# Mutating a helical minibinder against a plasmid stabilization protein

The target is a plasmid stabilization system protein from Alphaproteobacteria, possibly a single domain of it. The site spans two helices and a neighboring strand, with hydrophobic side chains set among many acidic ones.

Target sequence: MTEERFEVELTQGAEDDLETIHVYLAEHRSAEAAESLLDAFLEKIHTLERYPDRGSIPKELETLGIREFRQVLLDPYRLIYRVIGSKVFILVIADGRRDMQALLERRLLAR

Starting binder, 64 residues in two helices: MYSEEDYERIESIKEKLKAFREERKRMKKELSPEEYKKWAKEKSWELLLEMLALFREIRERRRQ

The predicted pose of the binder on its target:
């Protein structure tokens, strides 16, 4: 098994997403929920550093023939990323129960 | 690639989260419920910002 490690980087959009979610959880759930978000996020970073290929392809994009993005769950949020070389770019973190089609088209395809 | 310093900083954040969890147990006993919730929220926000600042620095360095 290779000991390759991937450098995980957040886009500004993903940083904004995480900040917004943290504020929501702290205001409307509990401080413990906001803390758990950080714990889960760092665990996903650790996984993405080693095994970025294990994420699934978002169904909304796959039906459009777009297979360059992957996702992992940051329950109940979806963490959407792309692997380029030895880097993982986290692009979107969003509630997976929302209309993800429009969100993903706006955030990922309207470059 | 992450530098050795980058890996050390990421590990430092993980250690701070572990330390925060232990401190939270103590503060829950020392503070009123309202004070505890406010304190815990502020500390977790500080940790989030520290983590994000690290990823920003890594991103900025790569663009240089």
């Amino acid at each position: 098994m290779t000991e390759e490690r991937f450098e995980v980087e957040l886009t500004q959009g993903a940083e904004d997403d995480l900040e917004t979610i943290h504020v929501y959880l702290a205001e409307h759930r509990s401080a413990e929920a906001a803390e758990s978000l950080l714990d889960a996020f760092l665990e996903k970073i650790h996984t993405l550093e080693r095994y970025p290929d294990r994420g699934s392809i978002p169904k909304e994009l796959e039906t459009l023939g777009i297979r360059e993005f992957r996702q992992v769950l940051l329950d109940p949020y979806r963490l959407i990323y792309r692997v380029i070389g030895s880097k993982v770019f986290i692009l979107v973190i969003a509630d997976g129960r929302r209309d993800m089609q429009a969100l993903l088209e706006r955030r990922l395809l309207a470059r | 690639m992450y530098s050795e310093e980058d890996y050390e900083r990421i590990e430092s954040i993980k250690e701070k989260l572990k330390a925060f969890r232990e401190e939270r147990k103590r503060m829950k006993k020392e503070l009123s419920p309202e004070e505890y919730k406010k304190w815990a929220k502020e500390k977790s926000w500080e940790l989030l910002l520290e983590m994000l600042a690290l990823f920003r620095e890594i991103r900025e360095r790569r663009r240089q």

Nothing here is measured; every structure and outcome is a computed prediction. Each variant is built on, and compared with, the best design so far. Mutations are always in the binder, and the residues they contact are the target's.

## The N-terminal loop and both helices

Variant 1 changes tyrosine 2 to histidine, tyrosine 7 to lysine, arginine 21 to glutamate and lysine 41 to arginine. The tyrosines lie against Glu7 and Arg5 respectively, while the charged residues pair with Asp39 and Glu27. The predicted effect on binding is strongly unfavorable. No reliable pose emerges, perhaps because positions 7 and 21 now face like charges.

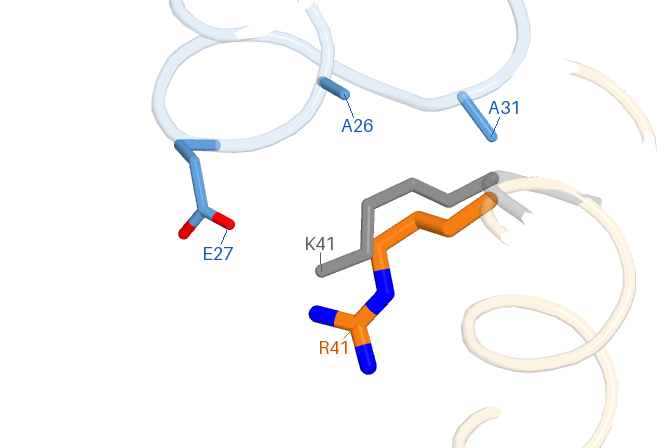
Lysine 41 to arginine, overlaid on the earlier pose, with the old side chain gray, the new one orange and target Ala26, Glu27 and Ala31 blue. Dashes in these pictures mark polar contacts in a single prediction; the description keeps to bonds found in a majority of the models.

Variant 2 changes lysine 41 to isoleucine, at the Glu27 salt bridge, and methionine 51 to lysine, where helix 2 meets Phe41 and Leu42. Predicted affinity declines steeply. The placement becomes uncertain; burying a charge in a hydrophobic patch is a plausible cause.

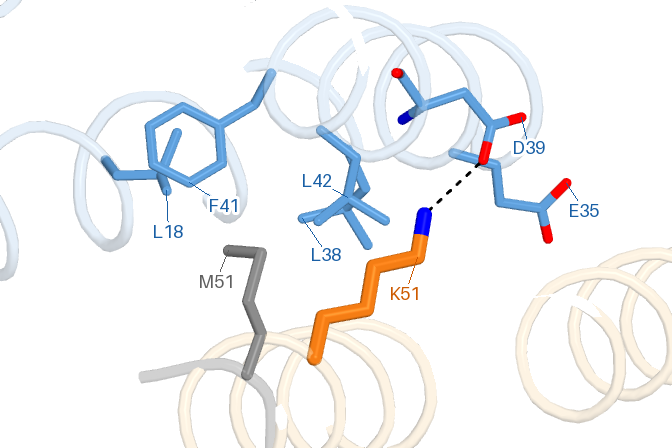
Methionine 51 to lysine near target Leu38, Phe41 and Leu42.

## Helix 1 and the target's Glu32 to Leu42 stretch

Variant 3 changes leucine 17 to glutamine and arginine 24 to tyrosine. The leucine rests on Leu38 and Leu42, and the arginine bridges to Glu32 and Glu35. The modelled binder holds the target less firmly. The glutamine trades Leu42 for Asp39, and the tyrosine only leans on Glu35. Poorer hydrophobic packing may be responsible.

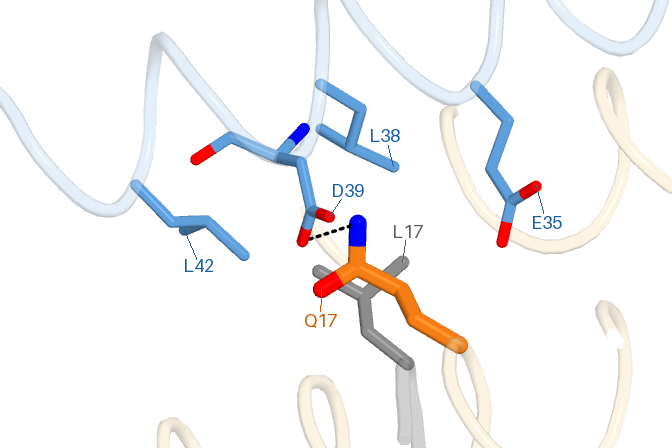
Leucine 17 to glutamine near target Leu38, Asp39 and Leu42.

Variant 4 changes lysine 14 to arginine, where it grazes Leu42 and His46, and arginine 24 to glutamine, beside Glu32 and Glu35. The computed outcome is essentially flat. The new arginine engages Leu42 and pairs with Glu43, while position 24 loses both salt bridges. Either these effects cancel or neither matters much.

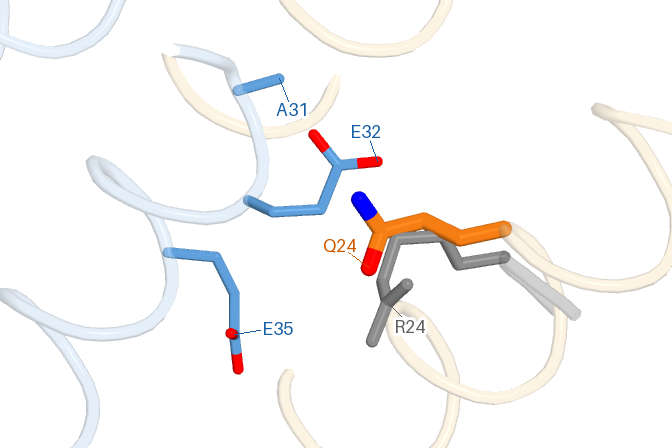
Arginine 24 to glutamine near target Ala31, Glu32 and Glu35.

Variant 5 changes leucine 17 to histidine, phenylalanine 20 to tryptophan, arginine 24 to glutamate and alanine 40 to valine. The leucine meets Leu38 and Leu42, the next two meet Glu35, and the alanine brushes Ala31. Expected affinity drops sharply, and no dependable pose is found. A glutamate facing two target glutamates is one suspect.

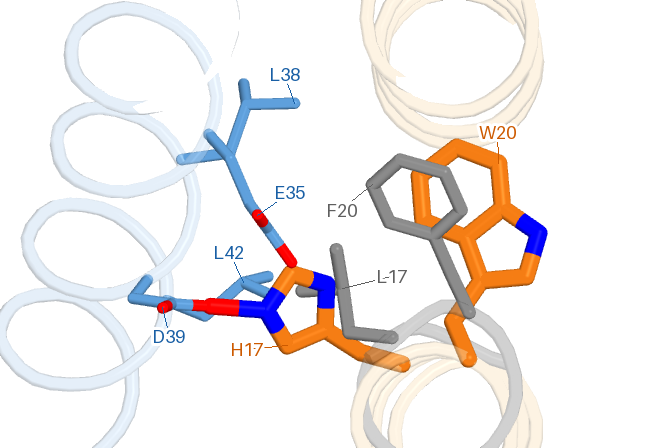
Leucine 17 to histidine and phenylalanine 20 to tryptophan near target Glu35, Leu38 and Leu42.

## Along helix 2

Variant 6 changes tyrosine 36 to methionine, lysine 41 to isoleucine, phenylalanine 55 to leucine and arginine 56 to methionine. The tyrosine skims Glu32, the phenylalanine covers Leu10 and Ile45, and the charged residues pair with Glu27 and Glu15. This set greatly lowers predicted affinity. The pose is unresolved, possibly because two salt-bridge partners and a ring disappear together.

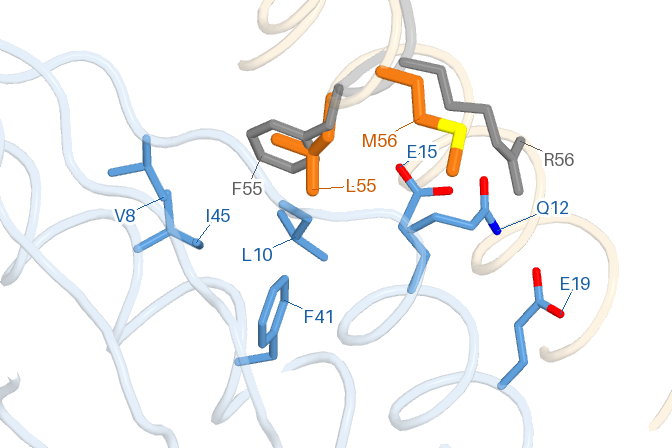
Arginine 56 to methionine and phenylalanine 55 to leucine, overlaid on the earlier pose, near target Leu10, Glu15 and Ile45.

Variant 7 changes lysine 41 to asparagine, serine 44 to aspartate, leucine 48 to phenylalanine and phenylalanine 55 to tyrosine. In order, the originals contact Glu27, His22, a patch including Leu18 and Leu38, and Leu10 with Ile45. The predicted effect is highly unfavorable, with no trustworthy pose. Extra negative charge may suit this acidic site poorly.

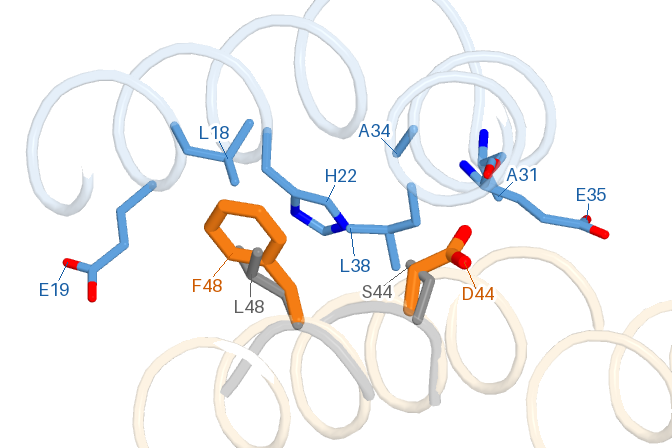
Leucine 48 to phenylalanine and serine 44 to aspartate, overlaid on the earlier pose, near target Leu18, His22 and Glu35.

Variant 8 changes arginine 24 to lysine, leucine 48 to phenylalanine, arginine 56 to glutamate and arginine 59 to leucine. The first two adjoin Glu35 and Leu18 respectively, and the last two both pair with Glu15. Computed affinity declines severely, and the binder cannot be placed with confidence. Glu15 losing both partners and gaining a like charge could explain this.

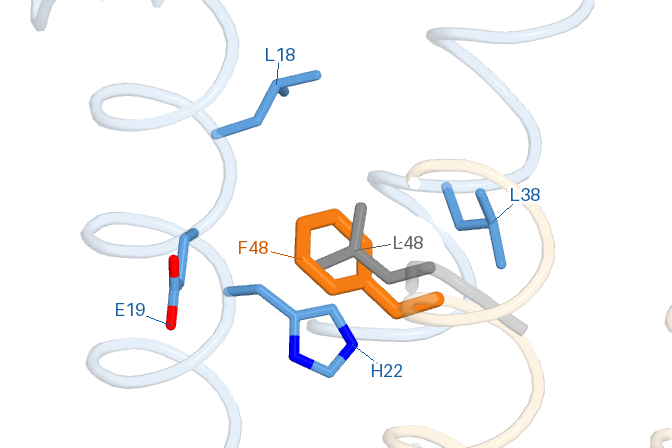
Leucine 48 to phenylalanine near target Leu18, Glu19, His22 and Leu38.

## Around the target's Ala31 and His22

Variant 9 changes tyrosine 7 to phenylalanine, against Arg5, and arginine 24 to methionine, at the Glu32 and Glu35 salt bridges. The binder is predicted to hold on more firmly, and this becomes the best design so far. The phenylalanine only grazes Arg5, while the methionine lies across Ala31, Glu32 and Glu35. Packing may substitute for exposed salt bridges here, though neither mutation is tested alone.

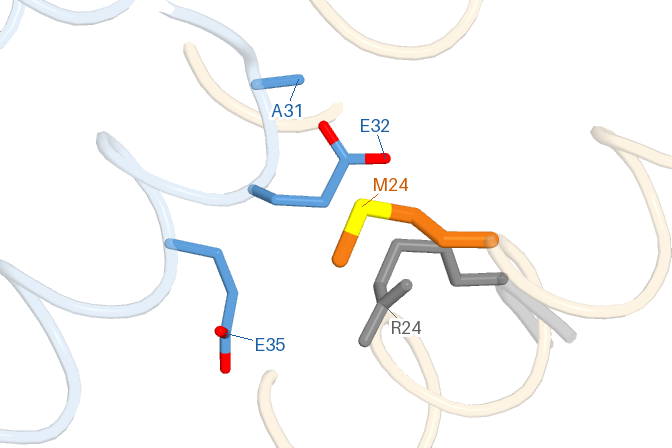
Arginine 24 to methionine near target Ala31, Glu32 and Glu35.

Variant 10 changes arginine 21 to tyrosine, alanine 40 to phenylalanine, leucine 48 to histidine and phenylalanine 55 to serine. The arginine pairs with Glu35 and Asp39, the alanine brushes Ala31, and the others cover Leu38 and Leu10, among other residues. The computed outcome is strongly negative, leaving no credible pose. Making two hydrophobic contacts polar probably contributes.

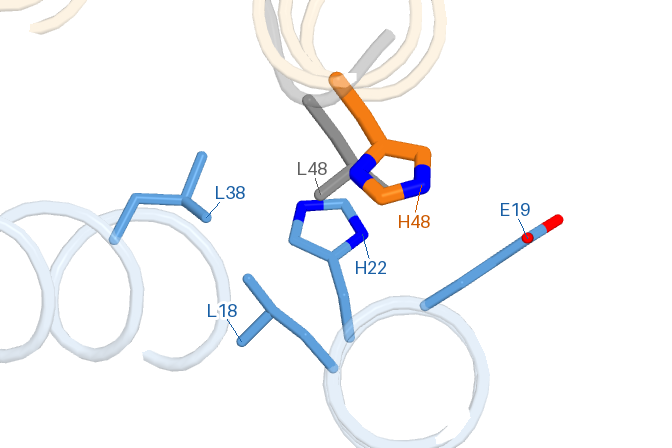
Leucine 48 to histidine, overlaid on the earlier pose, near target Leu18, His22 and Leu38.

Variant 11 changes serine 44 to asparagine and leucine 52 to lysine. The serine hydrogen-bonds to His22, and the leucine rests on Glu15. Predicted affinity rises greatly, and both mutations are carried forward. The asparagine keeps the His22 bond, touches Ala34 and hydrogen-bonds to the backbone of Ala31 and Glu35, linking both target helices. The lysine still lies on Glu15 and adds a salt bridge to Glu19. Either or both could drive the gain.

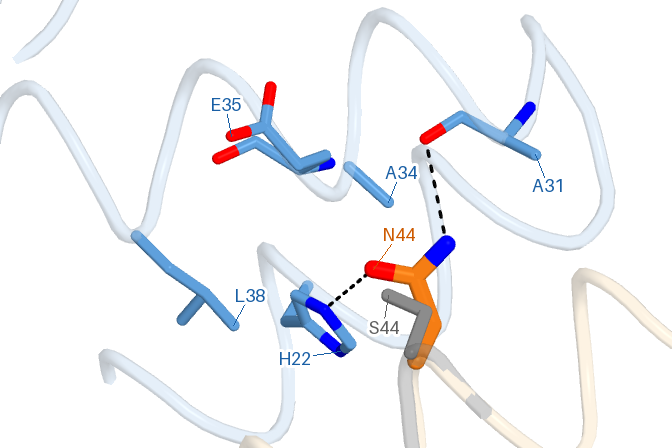
Serine 44 to asparagine near target His22, Ala31, Ala34 and Glu35.

## The acidic rim and the target's strand

Variant 12 changes leucine 17 to lysine, against Leu38 and Asp39, and arginine 56 to leucine, at its Glu15 salt bridge. The pair lowers expected affinity substantially. The lysine gains a salt bridge to Glu35, but the new leucine hardly reaches Glu15, and binder Asn44 loses its His22 bond. These losses, or a charge beside Leu38, may outweigh the gain.

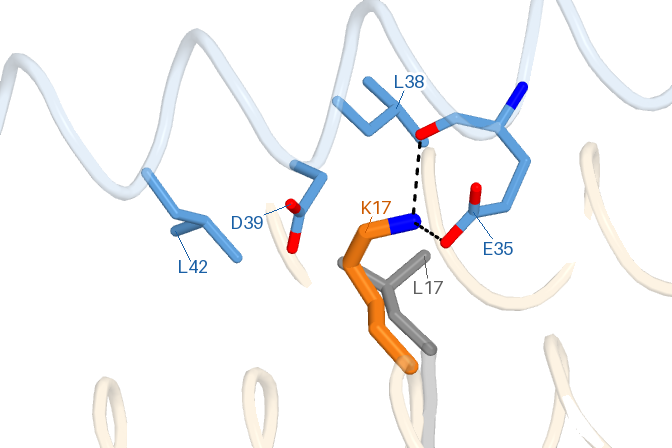
Leucine 17 to lysine near target Glu35, Leu38, Asp39 and Leu42.

Variant 13 changes methionine 1 to isoleucine, phenylalanine 20 to histidine, tryptophan 45 to valine and arginine 62 to tryptophan. In order, the originals contact Glu7, Glu35, Glu19 with Val23, and Glu9 with Phe89. The predicted effect is very unfavorable. The new tryptophan lies on Glu9, Lys87 and Phe89, but the other three nearly lose contact, and binder Asn44 releases His22. Thinner packing is a likely cause.

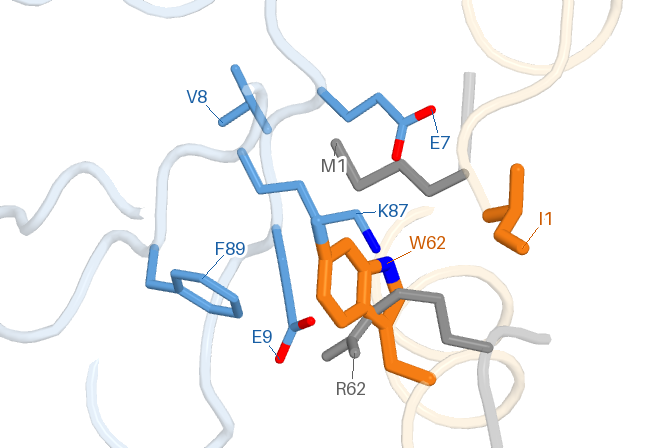
Arginine 62 to tryptophan and methionine 1 to isoleucine near target Glu7, Glu9, Lys87 and Phe89.

Variant 14 changes asparagine 44 to threonine, between the target's helices, and arginine 59 to histidine, where it bonds to Gln12, Glu15 and the Leu10 backbone. Modelled affinity shows a large decline. The threonine keeps His22 but misses both backbone bonds, and the histidine merely brushes Glu9. Both seem too short for the original networks.

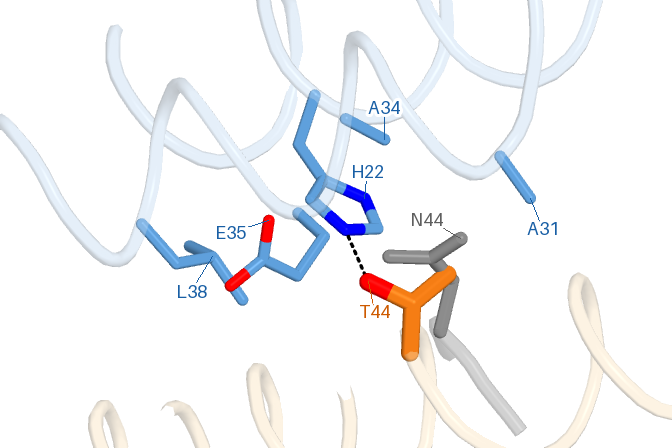
Asparagine 44 to threonine near target His22, Ala31 and Glu35.

## Across the interface, from Glu7 to Glu49 of the target

Variant 15 changes isoleucine 10 to aspartate, leucine 17 to isoleucine, lysine 52 to aspartate and isoleucine 58 to methionine. The isoleucines sit loosely by Glu49 and Val8 respectively, the leucine meets Leu38, and the lysine pairs with Glu19. The predicted hold is far less firm, and the pose is uncertain. Both aspartates probably repel nearby glutamates.

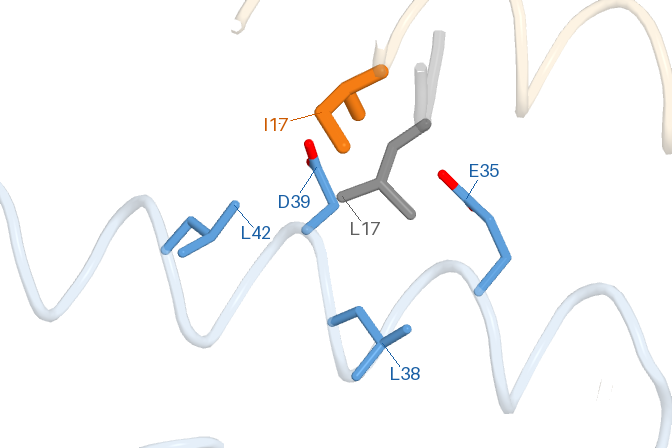
Leucine 17 to isoleucine, overlaid on the earlier pose, near target Leu38, Asp39 and Leu42.

Variant 16 changes tyrosine 2 to threonine, leucine 17 to histidine, arginine 21 to glutamate and asparagine 44 to glutamine. In order, the originals engage Glu7 with Glu49, Leu38, Glu35 with Asp39, and His22 with nearby backbone. The computed outcome is heavily negative, with no convincing pose. The charge reversal at 21 is again a suspect.

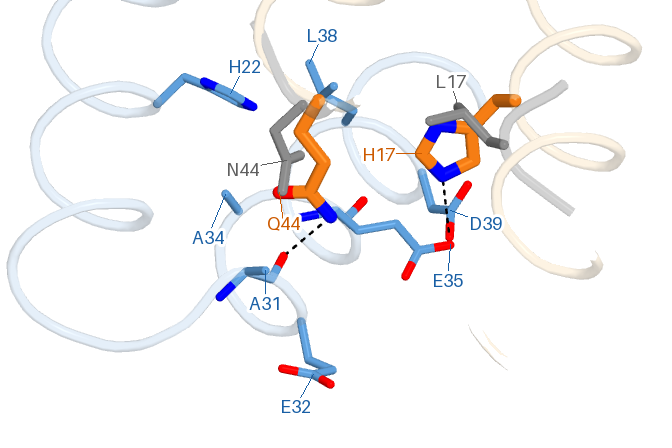
Asparagine 44 to glutamine and leucine 17 to histidine near target His22, Glu35 and Leu38.

Variant 17 changes glutamate 11 to aspartate, lysine 14 to alanine, leucine 48 to phenylalanine and arginine 62 to asparagine. The glutamate has no steady contact, the lysine touches Leu42, and the leucine meets Leu18, Glu19 and His22. The arginine pairs with Glu9 but sits near the like-charged Lys87. Predicted affinity goes up, and all four are kept.

The aspartate hydrogen-bonds to His46, the alanine recedes from Leu42, and the phenylalanine extends to Leu38. The asparagine bonds to Glu7 and Glu9, presumably escaping repulsion from Lys87. No single mutation can be credited, but the result suggests that companion mutations caused the losses in variants 7 and 8, which share this phenylalanine.

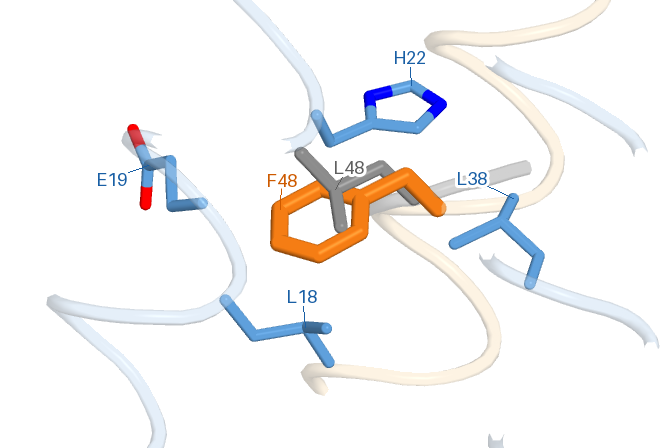
Leucine 48 to phenylalanine near target Leu18, Glu19, His22 and Leu38.

Variant 18 changes isoleucine 13 to alanine, against Leu42, and arginine 59 to lysine, in the network spanning Glu9 to Glu15. This lowers predicted affinity. The alanine scarcely reaches Leu42, and the lysine keeps Glu9 and the Leu10 backbone but loses Thr11, Gln12 and Glu15. Charge alone apparently cannot reproduce arginine's branched hydrogen bonding.

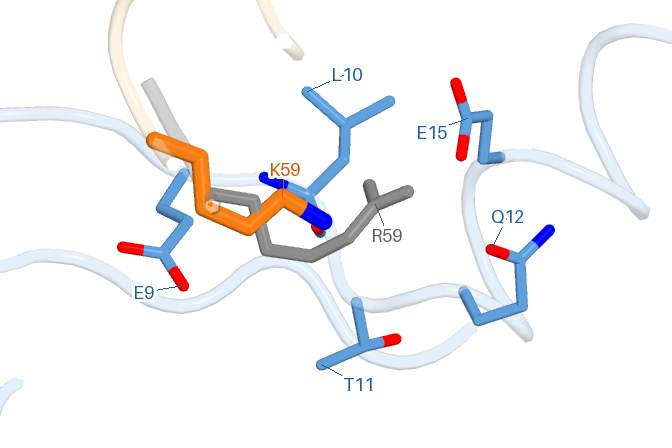
Arginine 59 to lysine near target Glu9, Leu10, Gln12 and Glu15.

## What this target wants from a binder

The best design overall is variant 17, which includes the mutations of variants 9 and 11. It has a confidently modelled interface and is predicted to bind far better than the start.

Final sequence: MYSEEDFERIDSIAEKLKAFREEMKRMKKELSPEEYKKWAKEKNWELFLEMKALFREIRERNRQ

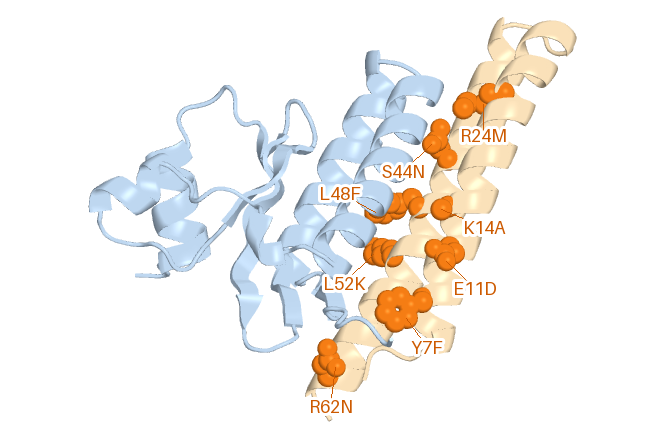
The final complex, with the target pale blue, the binder pale orange and side chains that differ from the start as orange spheres.

Because mutations always come in groups, each position's role is an inference. The predictions favor a hydrophobic center: binder Ile13, Leu17, Phe48, Met51 and Phe55 covering the target's Leu10, Leu18, Leu38, Phe41, Leu42 and Ile45. Around it, binder Tyr2, Phe20, Met24 and Trp45 lay large side chains along target glutamates.

They also favor positive charge on the rim, with binder Arg21 facing Glu35 and Asp39, Lys41 facing Glu27, Lys52 facing Glu19, and Arg56 and Arg59 facing Glu15. Short polar side chains suit specific spots: binder Asn44 between the target's helices, Asn62 on its strand, and Asp11 beside His46.

The predictions argue against acidic residues opposite the target's carboxylates, polar or charged residues in the hydrophobic center, and shorter side chains that give up packing or the hydrogen-bond networks at binder positions 44 and 59.